# Fitting an antibody to archaeal SepF

A histidine projects from a helix of SepF, an archaeal cell division protein, with leucines, glutamates and a glutamine for neighbours. Strands and loops alongside complete the site that this antibody Fv faces. Every structure and outcome here is computed, and none comes from an assay.

Target: MVANSPQMRRIPDEQFFDLRNWSADKAEDYGEKASMLVHTMMLSKAEQVNQITTELHDGNIILIDFTPLTSDQETLHKILAELERAVADVDGDLVGVSQKWIVITPKSVRVSRKKLAL

Starting design: VH: QVQLVQSGAEVKKPGASVKVSCKAFGYTSTTLLMHWVRQAPGQGLEWVGWILPVLGITNYAQKFQGRVTMTRDTSISTAYMELSRLRSDDTAVYYCARLSYDSLALAIWGQGTMVTVSS VL: DIQMTQSPSSVSASVGDRVTIACRASESISDKLNWYQQRPGKAPQLLIYAADNLESGVPSRFSGSGSGTDFTLTINSLQPEDFATYYCQQDRSTPYTFGGGTKLEIK

The two are predicted to dock like this:
């Protein structure tokens, strides 16, 4: 869902903030030039798995907050099974972090299980 | 194909703690729940709780809340259940059991670990 | 918590008999009902999942039925190896409660 109003607003035109028409400058600044993106998302519905799988196949890292599904174990298990298969298909990594996040990585990226001592 | 092997029988005194391990052999997944179920001698099955290994999140039956801790070490495919402040009515066989993808029910069971609590 | 009531608590039957075991949930659990067999001294084994699906390797003489609150396990043509205790279990919501068990004894 897209929030309507950051709301920096159009100064000429929006209302020059049609969020669906994100400017090329912001896209370039944001990430079209990067070799790999790290996405974050909140996972609440099974239909979101296709988006995650697509990003994974595009070589990107995804951080998933699964909090919305902690009370719906059936959906959570189904989604996790699909994600595990998708990660296996690309020879990536799937790791839980801090009991809040699942980190999913593409080929050649691994999540270290060693916490850095500070 | 997956096999669950649990740690050996334990004898404890009231007030002590026990930690039971459950090691998975064969193809293992961290995305399927590991459940713990106990059975007092001559009694039925009682659900204790589950752990989701990939995240380490848990859900405990209210009766055990505050006394049970479930953990795992995914690097060695092992789940643990620790029960503290033991009393005689905690005497039971403790089973680990795992879901299968096909059934999403407890298709794979460990052999059980007898925990005896006596003074 | 969802209470699971099994009946009968025990039943005596002969080889070849048909046996029916009932399980009632205190509220609707849709089809989220599993059946387990436990032979003496052994861990439980899954027989039926999601009310009426036979687990792989389980003989076809076992069947499950029901939805909502009322469920049955039926064993057609009882065999000597079927003398065991049977448990239903709901997995609709935590805690995942079991029925009290039904002990099936040889007559």
């Amino acid at each position: 869902m897209v929030a309507n109003s950051p709301q920096m607003r159009r100064i000429p035109d929006e209302q020059f903030f049609d969020l669906r028409n994100w400017s090329a400058d912001k896209a370039e600044d944001y990430g079209e030039k990067a070799s790999m993106l790290v996405h974050t998302m909140m996972l609440s519905k099974a239909e979101q798995v296709n988006q995650i799988t697509t990003e994974l196949h595009d070589g990107n890292i995804i951080l998933i907050d699964f909090t919305p599904l902690t009370s719906d174990q059936e959906t959570l298990h189904k989604i996790l099974a699909e994600l595990e298969r998708a990660v296996a298909d690309v020879d990536g990594d799937l790791v839980g972090v801090s009991q809040k996040w699942i980190v999913i990585t593409p080929k050649s990226v691994r999540v270290s299980r060693k916490k850095l001592a500070l | 194909q997956v096999q669950l092997v649990q740690s050996g029988a334990e004898v404890k005194k009231p007030g002590a703690s026990v930690k039971v391990s459950c090691k998975a052999f064969g193809y293992t997944s961290t995305t399927l729940l590991m459940h713990w179920v106990r059975q007092a001698p001559g009694q039925g099955l009682e659900w204790v709780g589950w752990i989701l290994p990939v995240l380490g999140i848990t859900n405990y039956a209210q009766k055990f809340q505050g006394r049970v801790t479930m953990t795992r070490d995914t690097s060695i495919s092992t789940a643990y259940m620790e029960l503290s402040r033991l009393r005689s009515d905690d005497t039971a066989v403790y089973y680990c059991a795992r879901l299968s993808y096909d059934s999403l029910a407890l298709a794979i069971w460990g052999q059980g670990t007898m925990v005896t609590v006596s003074s | 918590d969802i209470q699971m009531t099994q009946s009968p608590s025990s039943v005596s039957a002969s080889v070849g008999d048909r046996v029916t075991i009932a399980c009632r949930a205190s509220e609707s659990i849709s089809d989220k009902l599993n059946w387990y067999q436990q032979r003496p001294g052994k861990a439980p084994q899954l027989l039926i999942y999601a009310a009426d699906n036979l687990e792989s390797g389980v003989p076809s003489r076992f069947s499950g039925s029901g939805s909502g609150t009322d469920f049955t396990l039926t064993i057609n043509s009882l065999q000597p190896e079927d003398f065991a205790t049977y448990y239903c279990q709901q997995d609709r919501s935590t805690p995942y409660t079991f029925g009290g068990g039904t002990k099936l004894e040889i007559k």

Binder residues are marked HC (heavy chain) or LC (light chain) and numbered sequentially along each chain, not by an antibody scheme.

At the start, HC Leu33 and HC Leu99 lie against that histidine, target His77. Target Glu84 takes hydrogen bonds from HC Ser29, Thr31 and Tyr101, while target Gln73 bonds with HC Trp50 and LC Tyr96. Each mutant is built on, and compared with, the best design so far, called the working design.

## CDR-H2 beside the target loop

The first mutant, HC Gly56Gln, is predicted to underperform the starting design. The glycine only grazes target Gln99, and with glutamine the complex cannot be modelled reliably. The position may need glycine's small size or backbone freedom, so glycine stays.

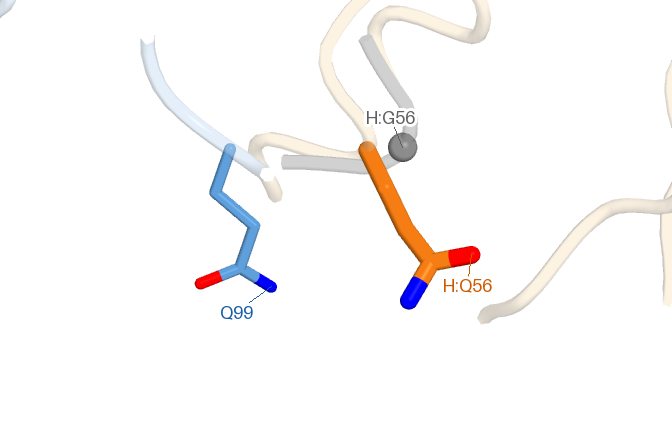
HC Gly56Gln beside target Gln99, with the old side chain in gray, the new in orange and the target in blue. These views use one predicted model apiece and draw its polar contacts as dashes; the text follows the consensus of the predictions, so the two can differ.

## CDR-H1 and the helix face

After HC Thr31Val/Leu33Trp, the binder shows a gain in predicted affinity. Valine gives up threonine's hydrogen bond to target Glu84, but still rests on target Leu80 and Glu84 and adds Leu94. Tryptophan extends leucine's contact with target His77 to Gln73 and Leu76. Nearby, HC Leu32 settles onto target Leu80 and Ala81, and the HC Ser100 backbone bonds to target His77. Broader nonpolar coverage probably helps, though neither swap can be credited alone. Both enter the working design.

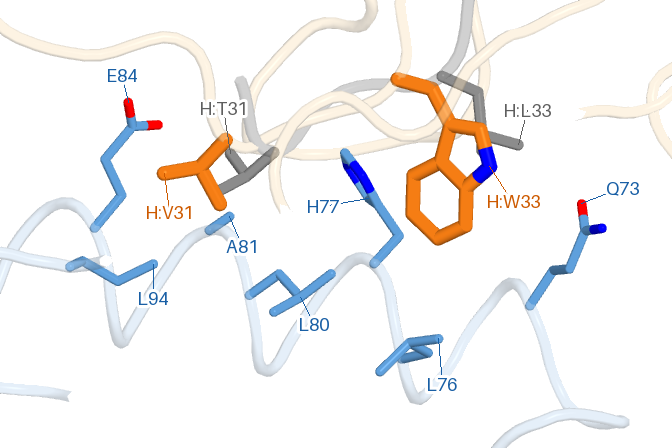
HC Thr31Val/Leu33Trp with target Gln73, Leu76, His77, Leu80, Glu84 and Leu94.

Incorporating HC Val31His/Leu104Asn is expected to reduce affinity sharply, and both swaps are dropped. Valine sits among target Leu80, Glu84 and Leu94, while HC Leu104, in CDR-H3, leans on target His77. The mutant has no trustworthy structure, but polar replacements plausibly suit these contacts poorly, since burying them costs their bonds to water.

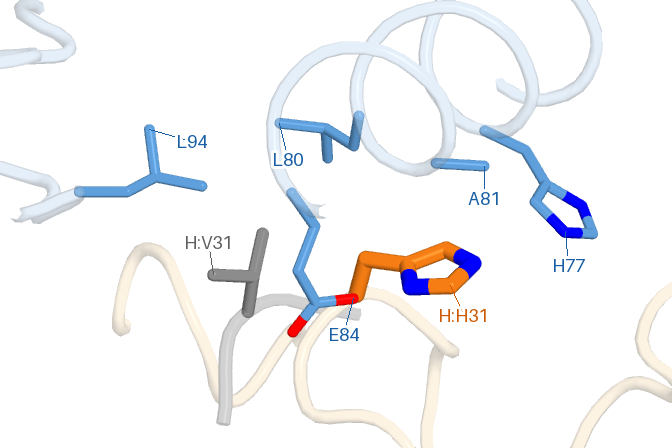
HC Val31His with target His77, Leu80, Ala81, Glu84 and Leu94.

Basically, HC Trp33Lys/Leu52Phe pushes predicted binding far downward. Tryptophan spans target Gln73, Leu76 and His77, and the CDR-H2 leucine meets target Leu80. Where the replacements sit is uncertain. Lysine trades a broad ring for a flexible, charged chain, and phenylalanine may crowd the helix. Neither is kept.

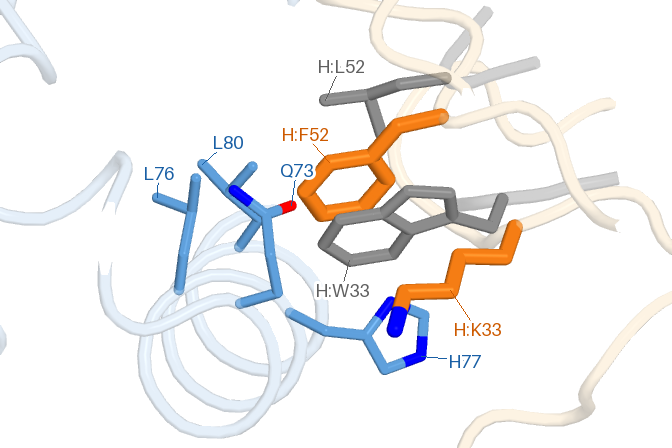
HC Trp33Lys/Leu52Phe with target Gln73, Leu76, His77 and Leu80.

## Around the rim of the site

The mutant HC Gly56Leu/LC Lys32Asn is predicted to fall far short of the working design, and it yields no dependable placement. It adds bulk near target Gln99 and removes the CDR-L1 positive charge that forms a salt bridge with target Glu74. Either change could hurt, and both are discarded.

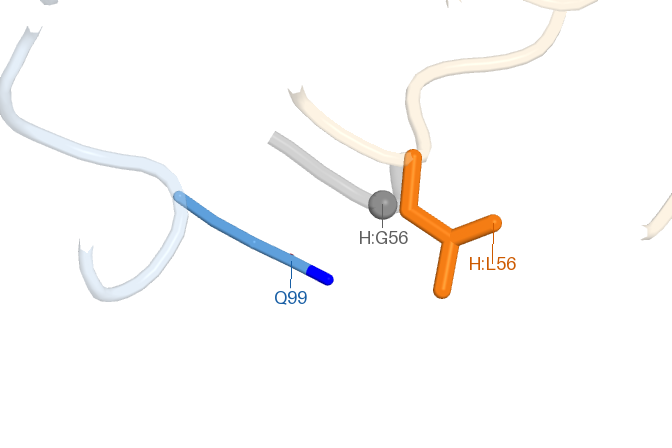
HC Gly56Leu beside target Gln99.

After HC Gly56Arg/Tyr101Asn, the binder shows a loss in computed affinity, so the working design stands. The new arginine presses against target Arg113, bringing like charges together. In CDR-H3, tyrosine's contact with target Ala81 and hydrogen bond to Glu84 give way to an asparagine that merely brushes target His77. HC Val31 loses target Leu94, and HC Leu32 loses target Leu80 and Ala81. New contacts from the HC Thr30 backbone and HC Leu55 apparently do not compensate.

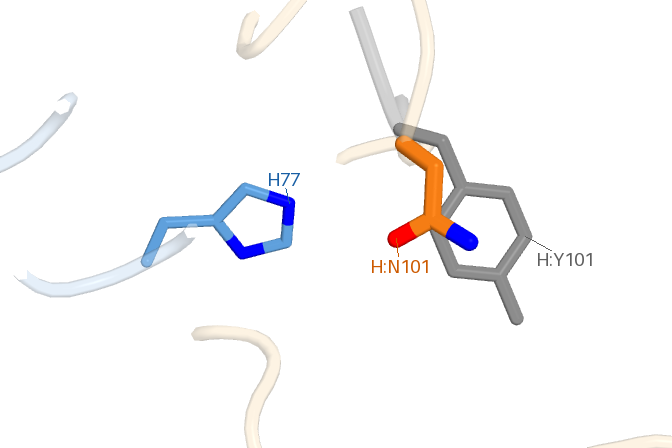
HC Tyr101Asn near target His77, with the old binder laid onto the new pose.

Incorporating HC Ile57Leu/Tyr101Glu leaves predicted affinity about the same, and neither swap is adopted. Leucine meets target Gln99 more fully than isoleucine does. Glutamate, like asparagine, only skims target His77, and HC Val31 and Leu32 lose the same contacts as before. Meanwhile HC Val31 gains target Ala81, and HC Leu55 gains target Leu80. The tyrosine therefore looks replaceable, which casts suspicion on the arginine in the previous mutant without proving it responsible.

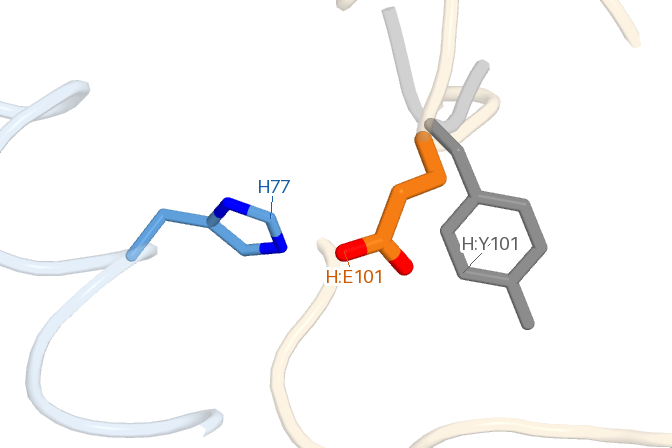
HC Tyr101Glu near target His77, with the old binder overlaid on the new pose.

## From the helix across to the strands

Basically, HC Trp33Tyr/Trp50Leu sends modelled binding steeply downward and is set aside. Both tryptophans touch target Gln73, with HC Trp33 also covering target Leu76 and His77. No reliable arrangement emerges for the mutant, but its smaller side chains may leave this stretch of helix poorly covered.

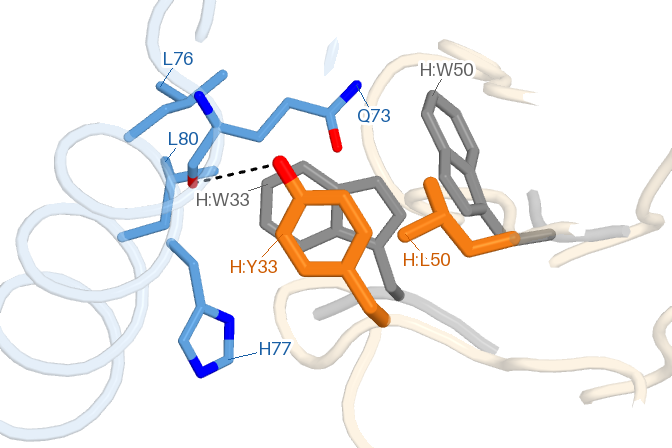
HC Trp33Tyr/Trp50Leu with target Gln73, Leu76, His77 and Leu80.

HC Leu55Gln/Asp102Glu is predicted to underperform the working design by a wide margin and is also dropped. The leucine lies against target Gln99 and Ile102, whereas the aspartate hardly reaches target His77. The new contacts cannot be read with confidence. A polar amide beside target Ile102 is the likelier culprit, although the longer acid may contribute.

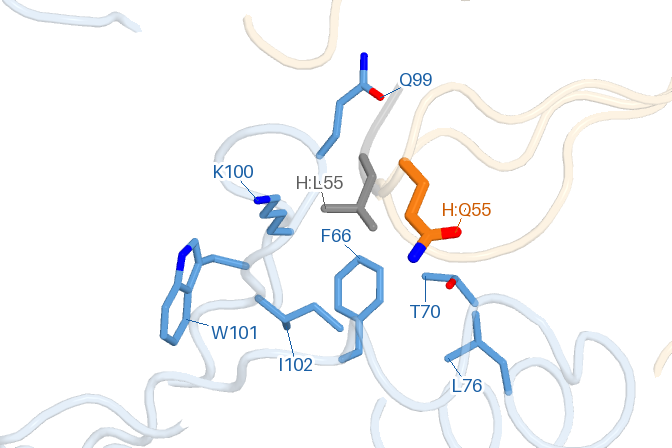
HC Leu55Gln with target Phe66, Gln99, Lys100, Trp101 and Ile102.

After HC Leu32Val/Val54Met, the binder shows rough parity in predicted affinity. The shorter HC Val32 lets go of target Leu80 and Ala81. Methionine keeps the contact with target Ile102 and reaches Leu94 and Val95, but the backbone hydrogen bond from HC position 54 to target Gly96 disappears, and HC Leu55 slips off target Gln99. Gains and losses may cancel, and the working design is unchanged.

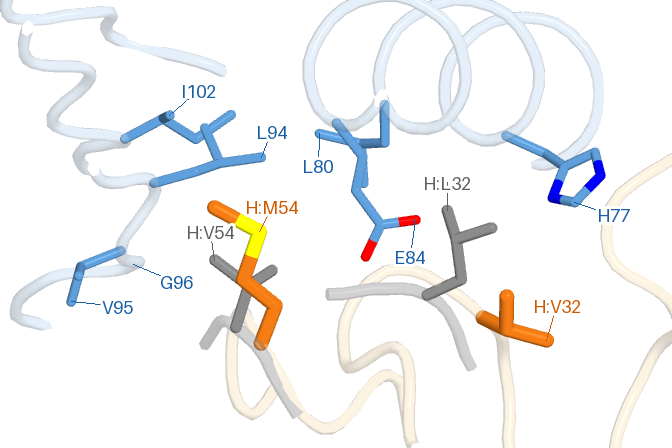
HC Leu32Val/Val54Met with target Leu80, Leu94, Val95, Gly96 and Ile102.

Incorporating HC Ile57Thr is not expected to alter affinity appreciably. The smaller, more polar threonine rests on target Gln99, which isoleucine only grazes. Closer contact here seems to count for little, and isoleucine stays.

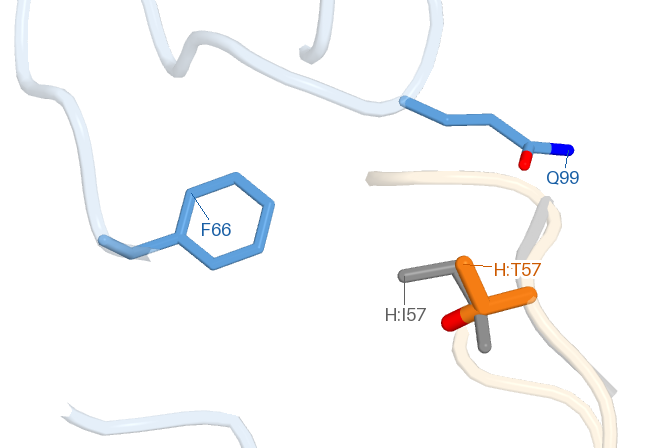
HC Ile57Thr with target Phe66 and Gln99.

## The CDR-H3 backbone and the CDR-H2 tip

Basically, HC Ser100Arg pushes predicted binding upward, and it joins the working design. Both residues bond to target His77 through the backbone, so the side chain offers no new direct contact. HC Trp50 regains a hydrogen bond to target Gln73, while HC Trp33 loses its contact there and HC Leu32 leaves target Leu80 and Ala81. These mixed shifts do not clearly explain the gain.

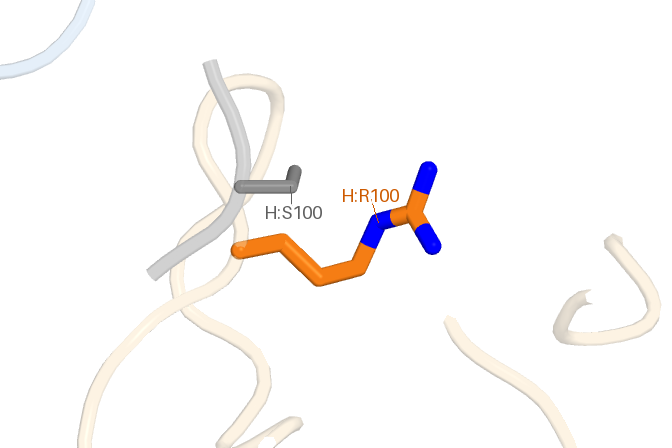
HC Ser100Arg, with no target residue close enough to be drawn.

HC Leu55Phe/Arg100His is predicted to outperform that new working design, and both swaps are carried forward. Where leucine touches target Gln99 and Ile102, phenylalanine also reaches target Phe66, Lys100 and Trp101. Histidine preserves the backbone bond to target His77. HC Leu32 recovers its helix contacts and the HC Thr30 backbone bonds to target Glu84, although HC Gly56 loses a backbone bond to target Gln99. A ring filling a largely nonpolar pocket is an attractive explanation, but the histidine may share the credit.

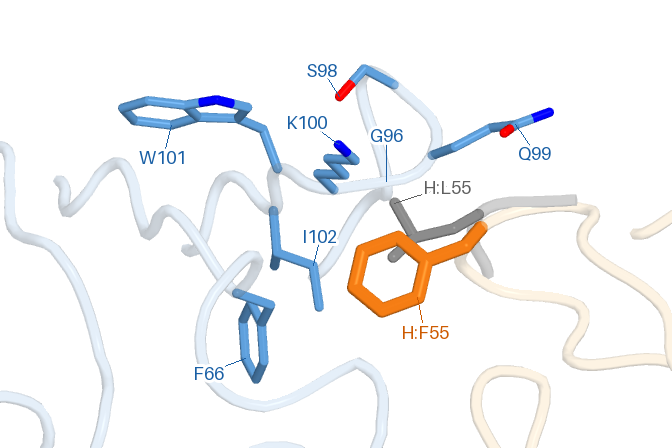
HC Leu55Phe with target Phe66, Gln99, Lys100, Trp101 and Ile102.

After HC Phe55Asn, the binder shows a large loss in predicted affinity. Asparagine touches target Gln99 and bonds to its backbone, but abandons the rest of the pocket. HC Leu52 also loses target Leu80, and HC Val54 loses target Ile102. This lone swap isolates the position and suggests that a hydrogen bond cannot replace the ring's nonpolar contact. Phenylalanine stays.

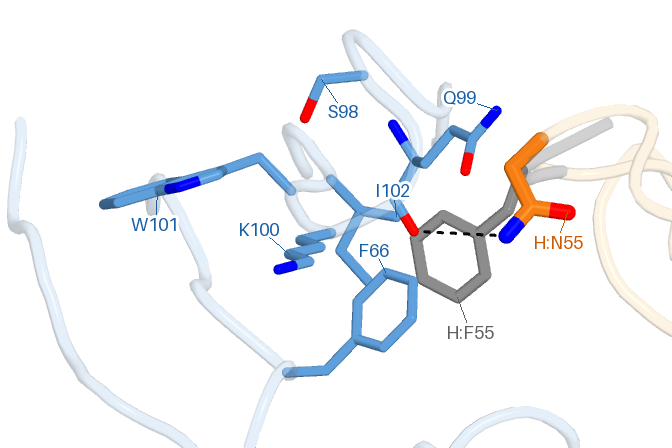
HC Phe55Asn with target Phe66, Ser98, Gln99, Lys100, Trp101 and Ile102.

Incorporating HC Ile57Thr/LC Asp31Asn leaves computed affinity essentially level, and neither swap is retained. Isoleucine by now rests on target Gln99, and threonine does likewise. At LC position 31, neither acid nor amide holds a lasting contact with the target, which fits the lack of change.

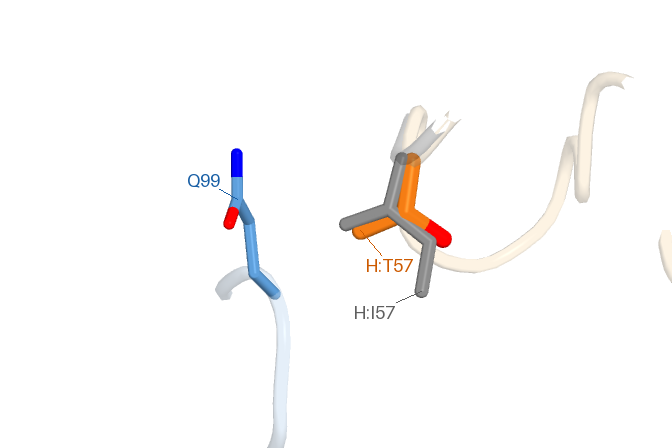
HC Ile57Thr beside target Gln99.

## The whole interface

The best design overall carries HC Thr31Val/Leu33Trp/Leu55Phe/Ser100His and the original light chain. It is predicted to bind far better than the start, and its interface is modelled with confidence.

Final design: VH: QVQLVQSGAEVKKPGASVKVSCKAFGYTSTVLWMHWVRQAPGQGLEWVGWILPVFGITNYAQKFQGRVTMTRDTSISTAYMELSRLRSDDTAVYYCARLHYDSLALAIWGQGTMVTVSS VL: DIQMTQSPSSVSASVGDRVTIACRASESISDKLNWYQQRPGKAPQLLIYAADNLESGVPSRFSGSGSGTDFTLTINSLQPEDFATYYCQQDRSTPYTFGGGTKLEIK

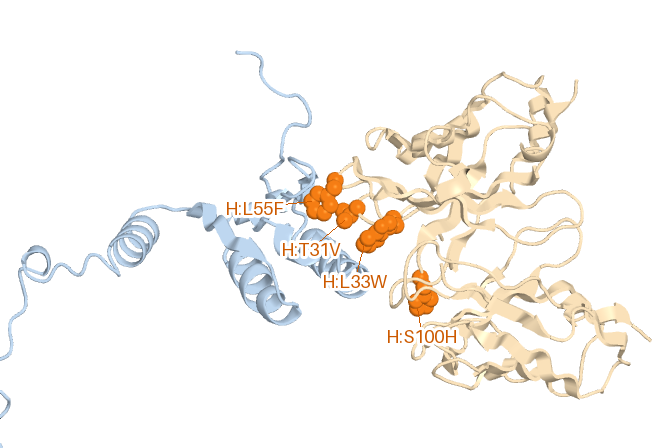
The final complex, with the target in pale blue, the binder in pale orange and side chains that differ from the start as orange spheres.

The predictions favor a binder that covers both the helix and the neighbouring pocket with nonpolar side chains. The clearest preference is for phenylalanine at HC 55, against target Phe66, Trp101 and Ile102. On the helix they favor valine at HC 31 together with tryptophan at HC 33, supported by HC Trp50, Leu52 and Leu104.

Polar contacts frame this core: CDR-H1 bonds to target Glu84, the CDR-H3 backbone to target His77, and LC Tyr96 to target Gln73, while LC Lys32 pairs with target Glu74. At HC 100, arginine is favored over serine and histidine serves in the best design, for unclear reasons. HC 57 tolerates modest changes, as HC 32, 54 and 101 and LC 31 do in the pairs tried.

The predictions argue against polar amides at HC 55 and against replacing HC Gly56 with larger residues. More tentatively, because those swaps come in pairs, they discourage shrinking the tryptophans, enlarging HC Leu52, placing polar or charged groups at HC 31, 33 or 104, and removing the charge of LC Lys32.